# Shaping a minibinder for the loops of RlpA

A histidine sits in a surface loop of the bacterial endolytic peptidoglycan transglycosylase RlpA, just after a proline and a phenylalanine. Histidine is a versatile side chain, with a ring that can donate a hydrogen bond, accept one or lie flat against a neighbor. This one belongs to the site that an 89-residue minibinder is designed to cover.

The target sequence: MLPTPAAPSLELDIEPIAGGVASYYGRHLAGARTASGQRFNPDALTCAHRTLAFGTKVQVTNPANGESVVVTVNDRGPFHGNRVIDLSHAAAEEIGILGKGSSKVELAVLND

The starting binder: MSEEEYLEELMKRVDEKVASLGLRVPPVDPILGTSVADVMKMSIEELADAMVKAIKEMKEEGEELGKEKFIKIEGPDEPLYFRVDLERR

This is the structural model for those sequences.
């Protein structure tokens, strides 16, 4: 009988990255082609980020209420101002920032 | 002309054209897969005129200064999408 090595912990490998101001795309933009080539689906949990590879999972936390959501990068931007991420409508709803225009968030990359 | 130079000149041209409306337009932000390379398929004047037309239409439908607005411009191949923040000059 060979002992099985202890399984690695199932803790997510979370790497904090620069946070900042988030905004979100409105539902009326549904079907627009993102930089990844995917169509924007406002009900999917997706985001735009300047540099993260498409497919990267990002945990977005609203520090005002403690809510978090995990989004997948499928678009580029935002490119100007102090915004660091644009969220899908569903993602913004999950963390309670709908109707605020823009809000401060904390970001972390989920690594495999 | 570099992509940075194109965007700077475009923003300057749009801002100049909306000044008579009492508006200013901070730097525009291409969104939803709109690359600067796609934007540059239009001349600066063509694109500036299209953006000003969209801004005038938004103003005529009711001004909501200080809120992000999104405009769609028909490009030669794909729609071009921008985020703009309209401000009173």
């Amino acid at each position: 009988m060979l002992p099985t090595p202890a399984a690695p912990s199932l803790e997510l490998d979370i790497e904090p990255i620069a946070g900042g101001v988030a905004s979100y795309y409105g539902r009326h933009l549904a079907g627009a082609r993102t930089a990844s080539g995917q169509r924007f689906n406002p009900d999917a949990l997706t985001c735009a980020h300047r540099t993260l590879a498409f497919g990267t999972k990002v945990q977005v936390t609203n520090p005002a209420n403690g809510e978090s959501v995990v989004v997948t990068v499928n678009d580029r931007g935002p490119f100007h101002g102090n915004r660091v991420i644009d969220l899908s409508h569903a993602a913004a709803e999950e963390i309670g920032i709908l109707g605020k225009g823009s809000s401060k968030v904390e970001l972390a990359v989920l690594n495999d | 002309m570099s992509e940075e130079e194109y965007l700077e000149e475009l923003m300057k041209r749009v801002d100049e054209k909306v000044a008579s409306l009492g508006l200013r337009v901070p730097p525009v932000d291409p969104i939803l897969g709109t690359s600067v390379a796609d934007v540059m398929k239009m001349s600066i004047e063509e694109l500036a005129d299209a953006m000003v037309k969209a801004i005038k239409e938004m103003k005529e439908e009711g001004e909501e200064l200080g809120k992000e607005k999104f405009i769609k411009i028909e490009g030669p191949d794909e729609p071009l999408y921008f985020r703009v923040d309209l401000e009173r000059r």

All structures and binding effects described here are inferred by computation, and none is measured. Each mutant is made from the running best and compared with it, and its substitutions are carried forward only if it ranks higher.

## The first strand and the loop that follows it

The first mutant is V28Q, in the binder's first strand, where the valine only grazes target H80. It ranks worse than the start, and the model cannot place it on the target with confidence. So light a contact does not explain the loss, though valine may suit the strand better than glutamine does.

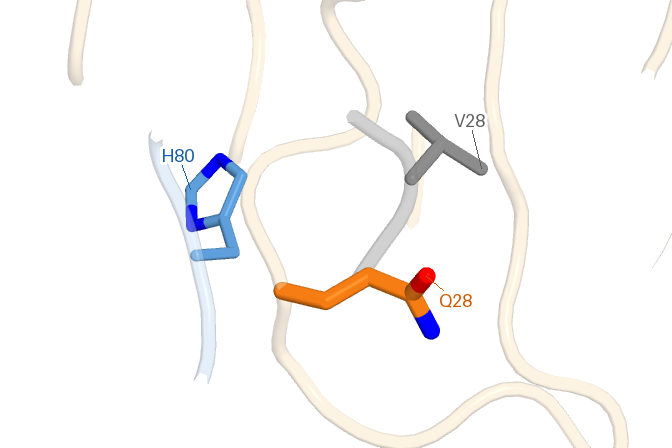
V28Q laid onto the earlier pose near target H80, with the old side chain gray, the new one orange and the target blue. In every panel, a dashed line is a polar contact in that particular model; the text follows the consensus of the predictions, so the two can differ.

L32W enlarges a binder loop residue that nestles among target Y25, L29, A32 and F40 while its backbone hydrogen-bonds to target D75. The calculation disfavors it. No reliable pose emerges, probably because tryptophan is too bulky for this hydrophobic pocket.

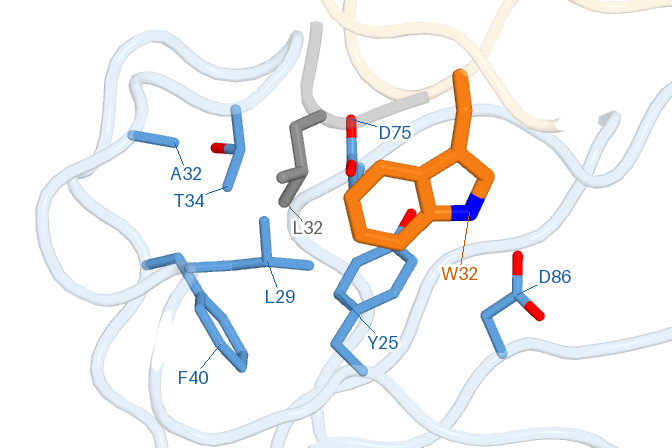
L32W laid onto the earlier pose, among target Y25, L29, A32, F40 and D75.

## Around target R83 and H28

E68D shortens a binder loop side chain that forms a salt bridge with target R83. The ranking is essentially unchanged, so E68 stays. Aspartate makes the same bridge, which suggests that either length can deliver the charge.

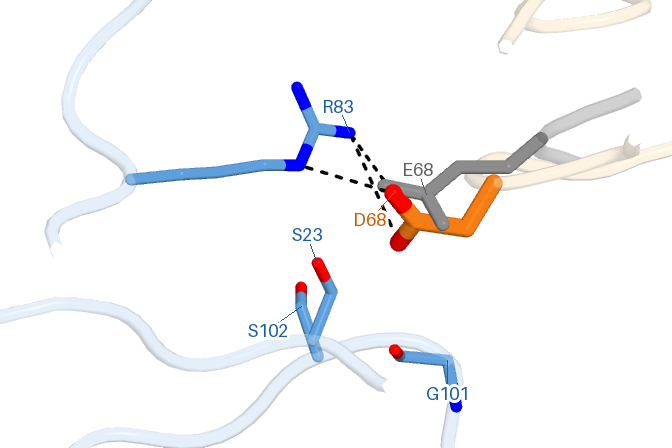
E68D beside target S23, R83, G101 and S102.

F70L/D85T alters binder F70, which rests against target H28 and L29 from the second strand, and binder D85, another loop partner of target R83. By the model, this mutant is less likely to bind. Its placement is uncertain, and the cause could be the missing ring, the missing charge or both.

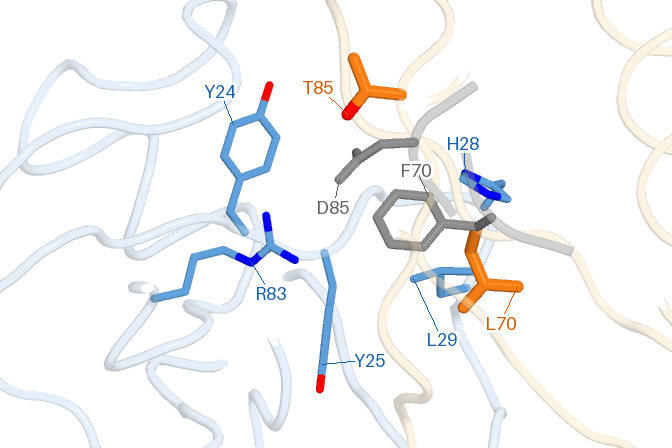
F70L/D85T with target Y24, Y25, H28, L29 and R83.

P26L replaces a binder loop proline that has no lasting contact with the target. The mutant ranks about level with the start and is set aside. Leucine finds no steady partner either, as expected for a position outside the interface.

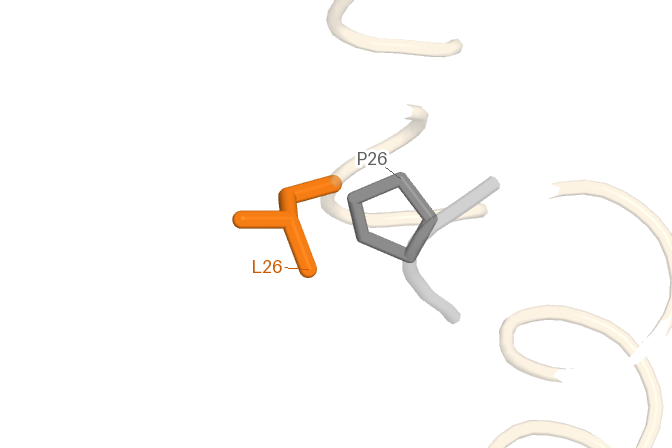
P26L, with no target residue near enough to be drawn.

F70A, made alone, cuts the binder ring lying on target H28 and L29 down to a methyl group. It ranks lower. The model no longer settles on a pose, perhaps because alanine is too short to reach either residue.

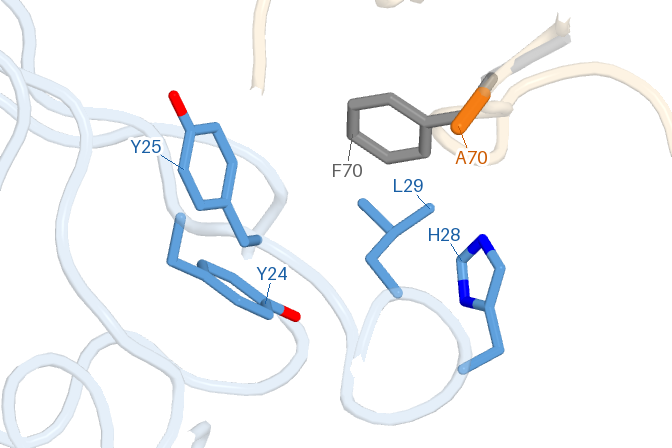
F70A facing target Y24, Y25, H28 and L29.

## The H80 loop and its neighbors

D29K/R83K changes two binder strand residues. D29 lies along target P78, F79 and H80 and hydrogen-bonds to the F79 backbone, while the binder's R83 leans on the target's R83, despite their like charges, and pairs with target D86. The modelled interaction gets weaker, leaving no dependable pose. Reversing the charge at position 29 is the more drastic change, but the two effects cannot be separated.

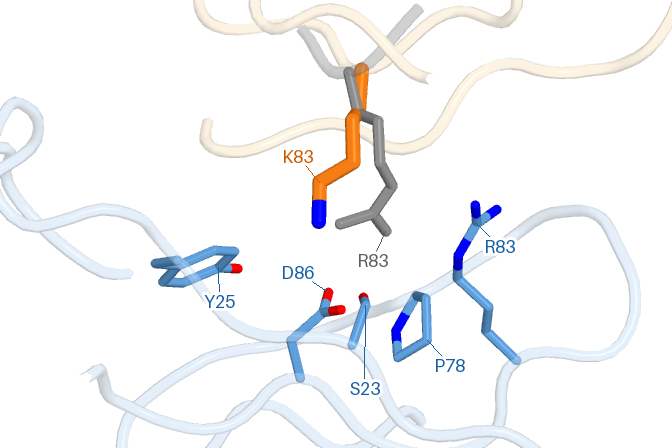
R83K laid onto the earlier pose, near target S23, Y25, P78, R83 and D86.

In E8D/P27D, binder E8 is a first-helix residue with no regular target partner, and binder P27 rests on target H80 from the first strand. This mutant ranks far higher and becomes the running best.

Both new aspartates hydrogen-bond to target H80, and D27 also presses against it and forms a salt bridge with target R83. Binder L7 now meets target H80, and binder P30 and V36 meet target F79. Short acidic side chains plausibly suit the neighboring histidine and arginine and help seat the whole loop, although neither substitution can be credited alone.

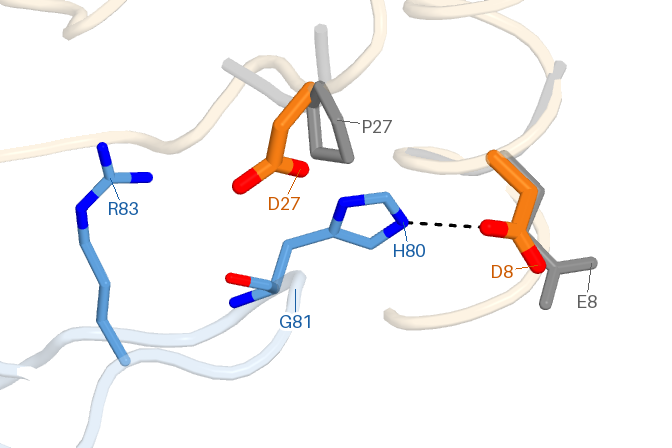
E8D/P27D with target H80, G81 and R83, the old binder laid onto the new pose.

With D8 and D27 in place, D85Y swaps a binder acid that pairs with target R83 for an aromatic ring. It ranks worse. Tyrosine touches and hydrogen-bonds to the arginine but cannot offset its charge, a likely reason for the drop. The binder's R83 also stops packing against the target's R83, and binder D29 comes close to the like-charged target D86.

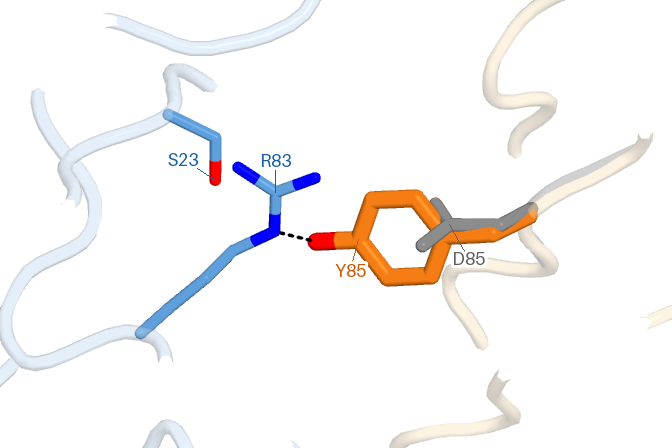
D85Y next to target S23 and R83.

L7S/D8Q changes the binder helix where L7 lies against target H80 and D8 hydrogen-bonds to it. The calculation strongly disfavors the pair. Serine hardly reaches the histidine, and glutamine holds no steady contact. Binder V36 also leaves target F79, and binder R83 loses a hydrogen bond to target S23. The helix seems to help position the wider interface, though each substitution's share is unknown.

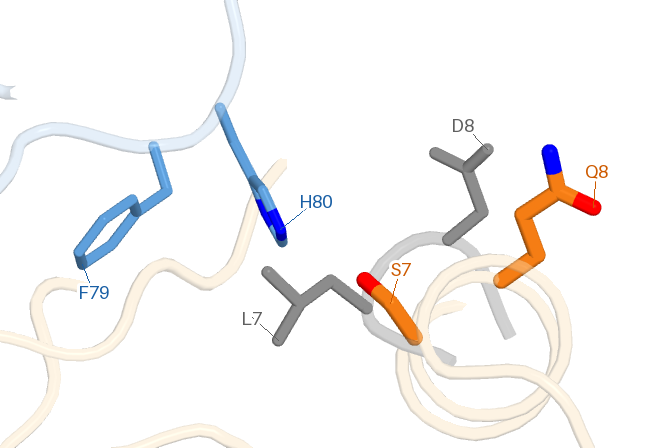
L7S/D8Q beside target F79 and H80.

## The Y25 pocket and the F79 ring

L32A shrinks the binder leucine that sits among target Y25, L29, A32 and F40, with backbone hydrogen bonds to target Y25 and D75. The ranking barely moves, and leucine stays.

Alanine keeps only the packing against target Y25, and the links from binder E68 to target R83 and from binder R83 to target S23 disappear. New contacts from binder L7 to target F79 and from binder M11 to target H80 may compensate. In this background, filling the pocket appears to be optional.

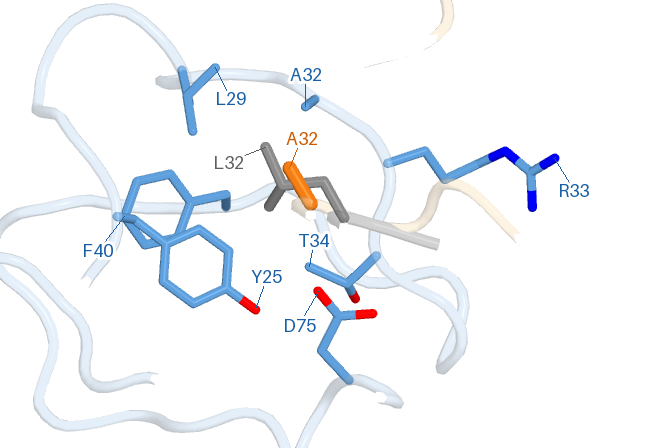
L32A among target Y25, L29, A32, F40 and D75.

L32I puts an isomer of leucine into the same pocket. The modelled interaction gets stronger, and I32 joins D8 and D27 in the running best. Isoleucine has the same partners and backbone hydrogen bonds, so the contacts do not explain the gain. Its branch lies closer to the backbone, which might steady the binder loop or fit the pocket more snugly.

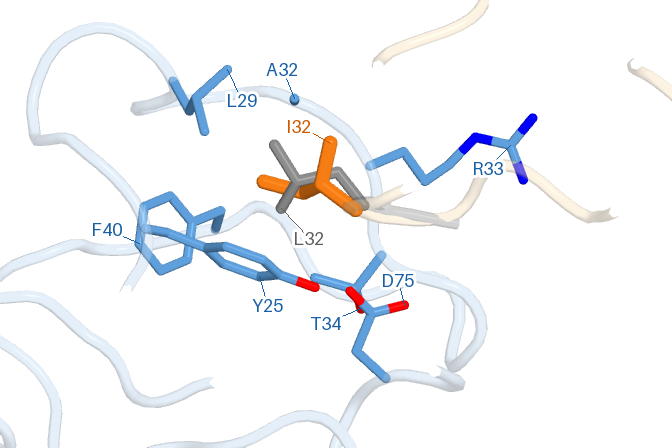
L32I surrounded by target Y25, L29, A32, F40 and D75.

D29L replaces the binder aspartate that lies along target P78, F79 and H80 and now hydrogen-bonds to the backbone of both F79 and H80. The mutant is far less likely to bind, by the model, and has no convincing pose. Leucine is similar in shape, but its side chain cannot accept hydrogen bonds, so the polar grip on the target backbone is probably what matters.

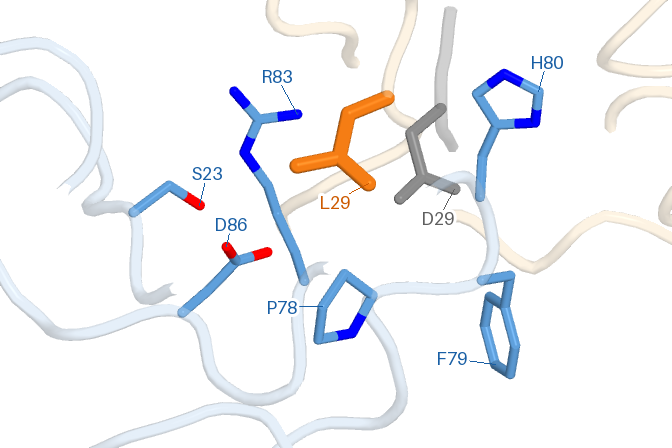
D29L near target P78, F79, H80, R83 and D86.

I32L/K69V returns leucine to the Y25 pocket and replaces binder K69, a second-strand residue with no persistent target contact. It ranks far lower. Leucine keeps the pocket contacts, and valine gains none. Undoing the isoleucine gain presumably accounts for some of the loss, and K69V may add an effect within the binder, but the contacts offer no explanation.

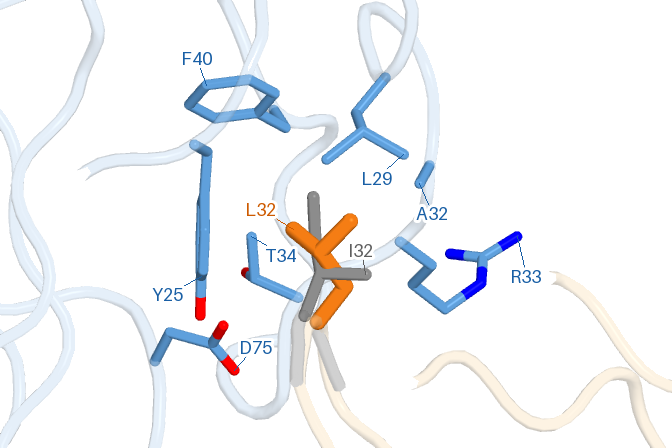
I32L with target Y25, L29, A32, F40 and D75.

I32Y puts an aromatic ring where binder I32 meets target Y25, L29, A32 and F40. It ranks far worse, and the model finds no secure placement. Together with the tryptophan result, this points to a size limit: the pocket accepts alanine, leucine and isoleucine, but apparently not a large ring.

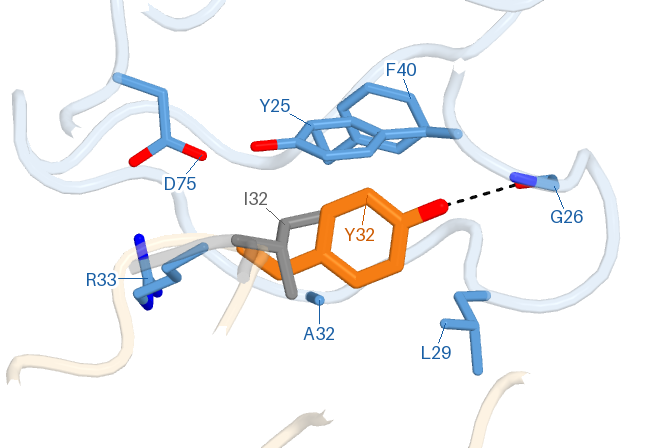
I32Y among target Y25, G26, L29, A32 and F40.

P30F replaces the binder's first-strand proline that rests on target F79. The calculation disfavors it. The new ring still touches F79, and binder E3 now does too, but binder V36 loses its contact there. The larger side chain may crowd the arrangement around F79, or the strand may miss the rigidity of proline.

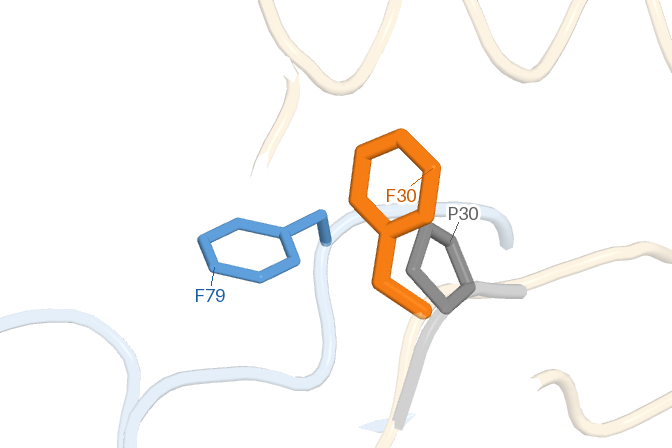
P30F beside target F79.

## The rim of the site: H28, D75 and H80

F70E puts an acid in place of the binder ring that, in the running best, lies against target Y25, H28 and L29. It ranks better, and E70 is carried forward.

Glutamate still packs against target H28 and L29, and it adds hydrogen bonds to H28 and to the backbone of target G26. A reasonable reading is that its stem supplies enough packing while its tip satisfies polar groups. Alanine and leucine, both tried in the starting background, cannot make those side-chain bonds.

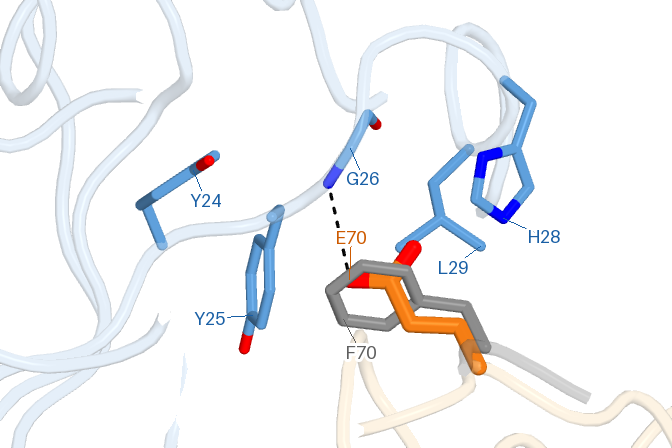
F70E facing target Y24, Y25, G26, H28 and L29.

G33Y adds a large side chain to the binder loop glycine whose backbone hydrogen-bonds to target D75. The modelled interaction gets much weaker, with no trustworthy pose. There may be no room for a ring so near the target, or the loop may need backbone angles that glycine adopts most easily.

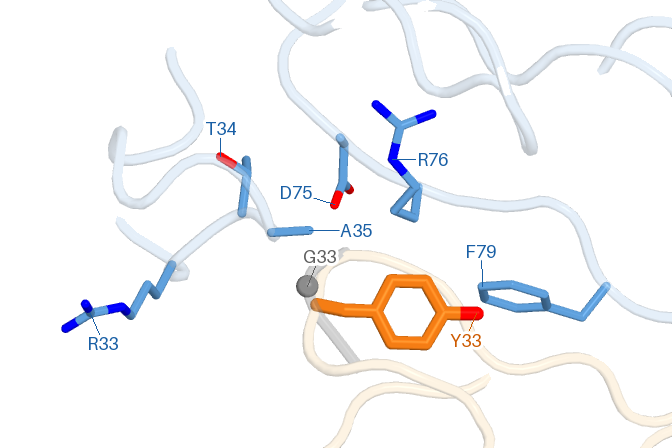
G33Y near target R33, T34, A35, D75, R76 and F79.

L7Q changes the binder helix leucine that now touches both target F79 and H80, leaving D8 intact. It ranks far lower. Glutamine keeps the H80 contact but loses F79, and binder R83 gives up its hydrogen bond to target S23, although binder E70 gains a contact with target Y25. A nonpolar side chain seems to suit these rings, which may also explain part of the L7S/D8Q result.

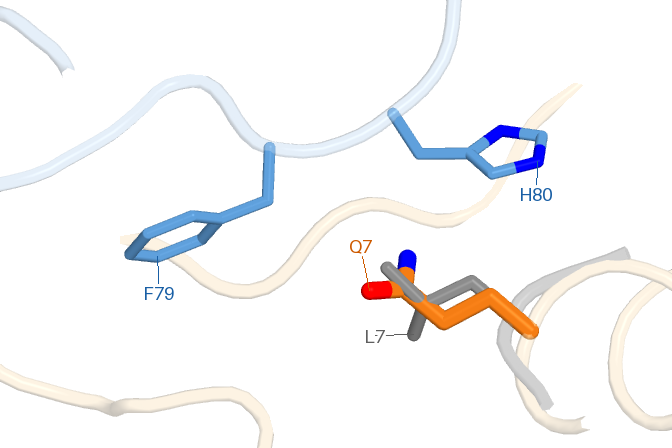
L7Q beside target F79 and H80.

## The interface as a whole

The best design overall is E8D/P27D/L32I/F70E. It ranks far higher than the start, and its interface is predicted with confidence.

Its sequence: MSEEEYLDELMKRVDEKVASLGLRVPDVDPIIGTSVADVMKMSIEELADAMVKAIKEMKEEGEELGKEKEIKIEGPDEPLYFRVDLERR

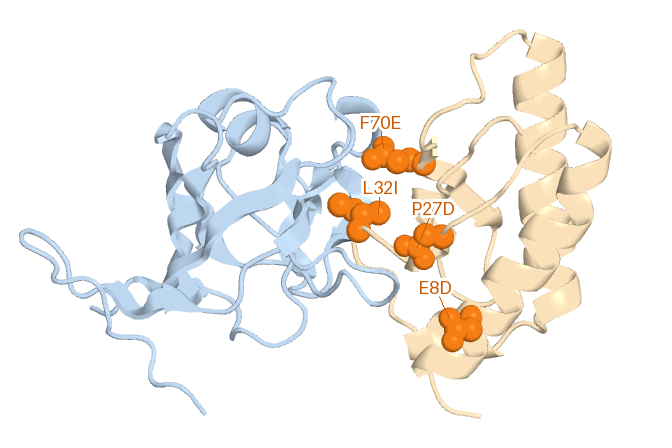
The whole final complex, with the target pale blue, the binder pale orange and the side chains that differ from the start as orange spheres.

The predictions favor a binder that surrounds the target's P78, F79 and H80 loop with both polar and nonpolar groups. Aspartates at binder positions 8 and 27, introduced together, hydrogen-bond to the histidine, and an aspartate at 29 holds the loop's backbone. Binder L7, P30 and V36 supply the nonpolar surface for target F79. Glutamine at 7, leucine at 29 and phenylalanine at 30 are each disfavored.

For the pocket formed by target Y25, L29, A32 and F40, the calculation prefers isoleucine at binder position 32, followed by glycine at 33. Large aromatics fare poorly at both positions. Beside target H28, it favors glutamate at binder position 70, long enough to pack and able to hydrogen-bond, over phenylalanine or alanine.

Around target R83, the favored design presents acids at binder positions 27, 68 and 85. Either acid serves at 68, while tyrosine at 85 ranks lower even though it stays in contact. Binder E78 and R83 pair with target R33 and D86 respectively, and binder Y81 covers target L29 and A32, but no mutant tests these alone. Across the site, the predictions favor well-placed acids and compact nonpolar side chains over added aromatic bulk.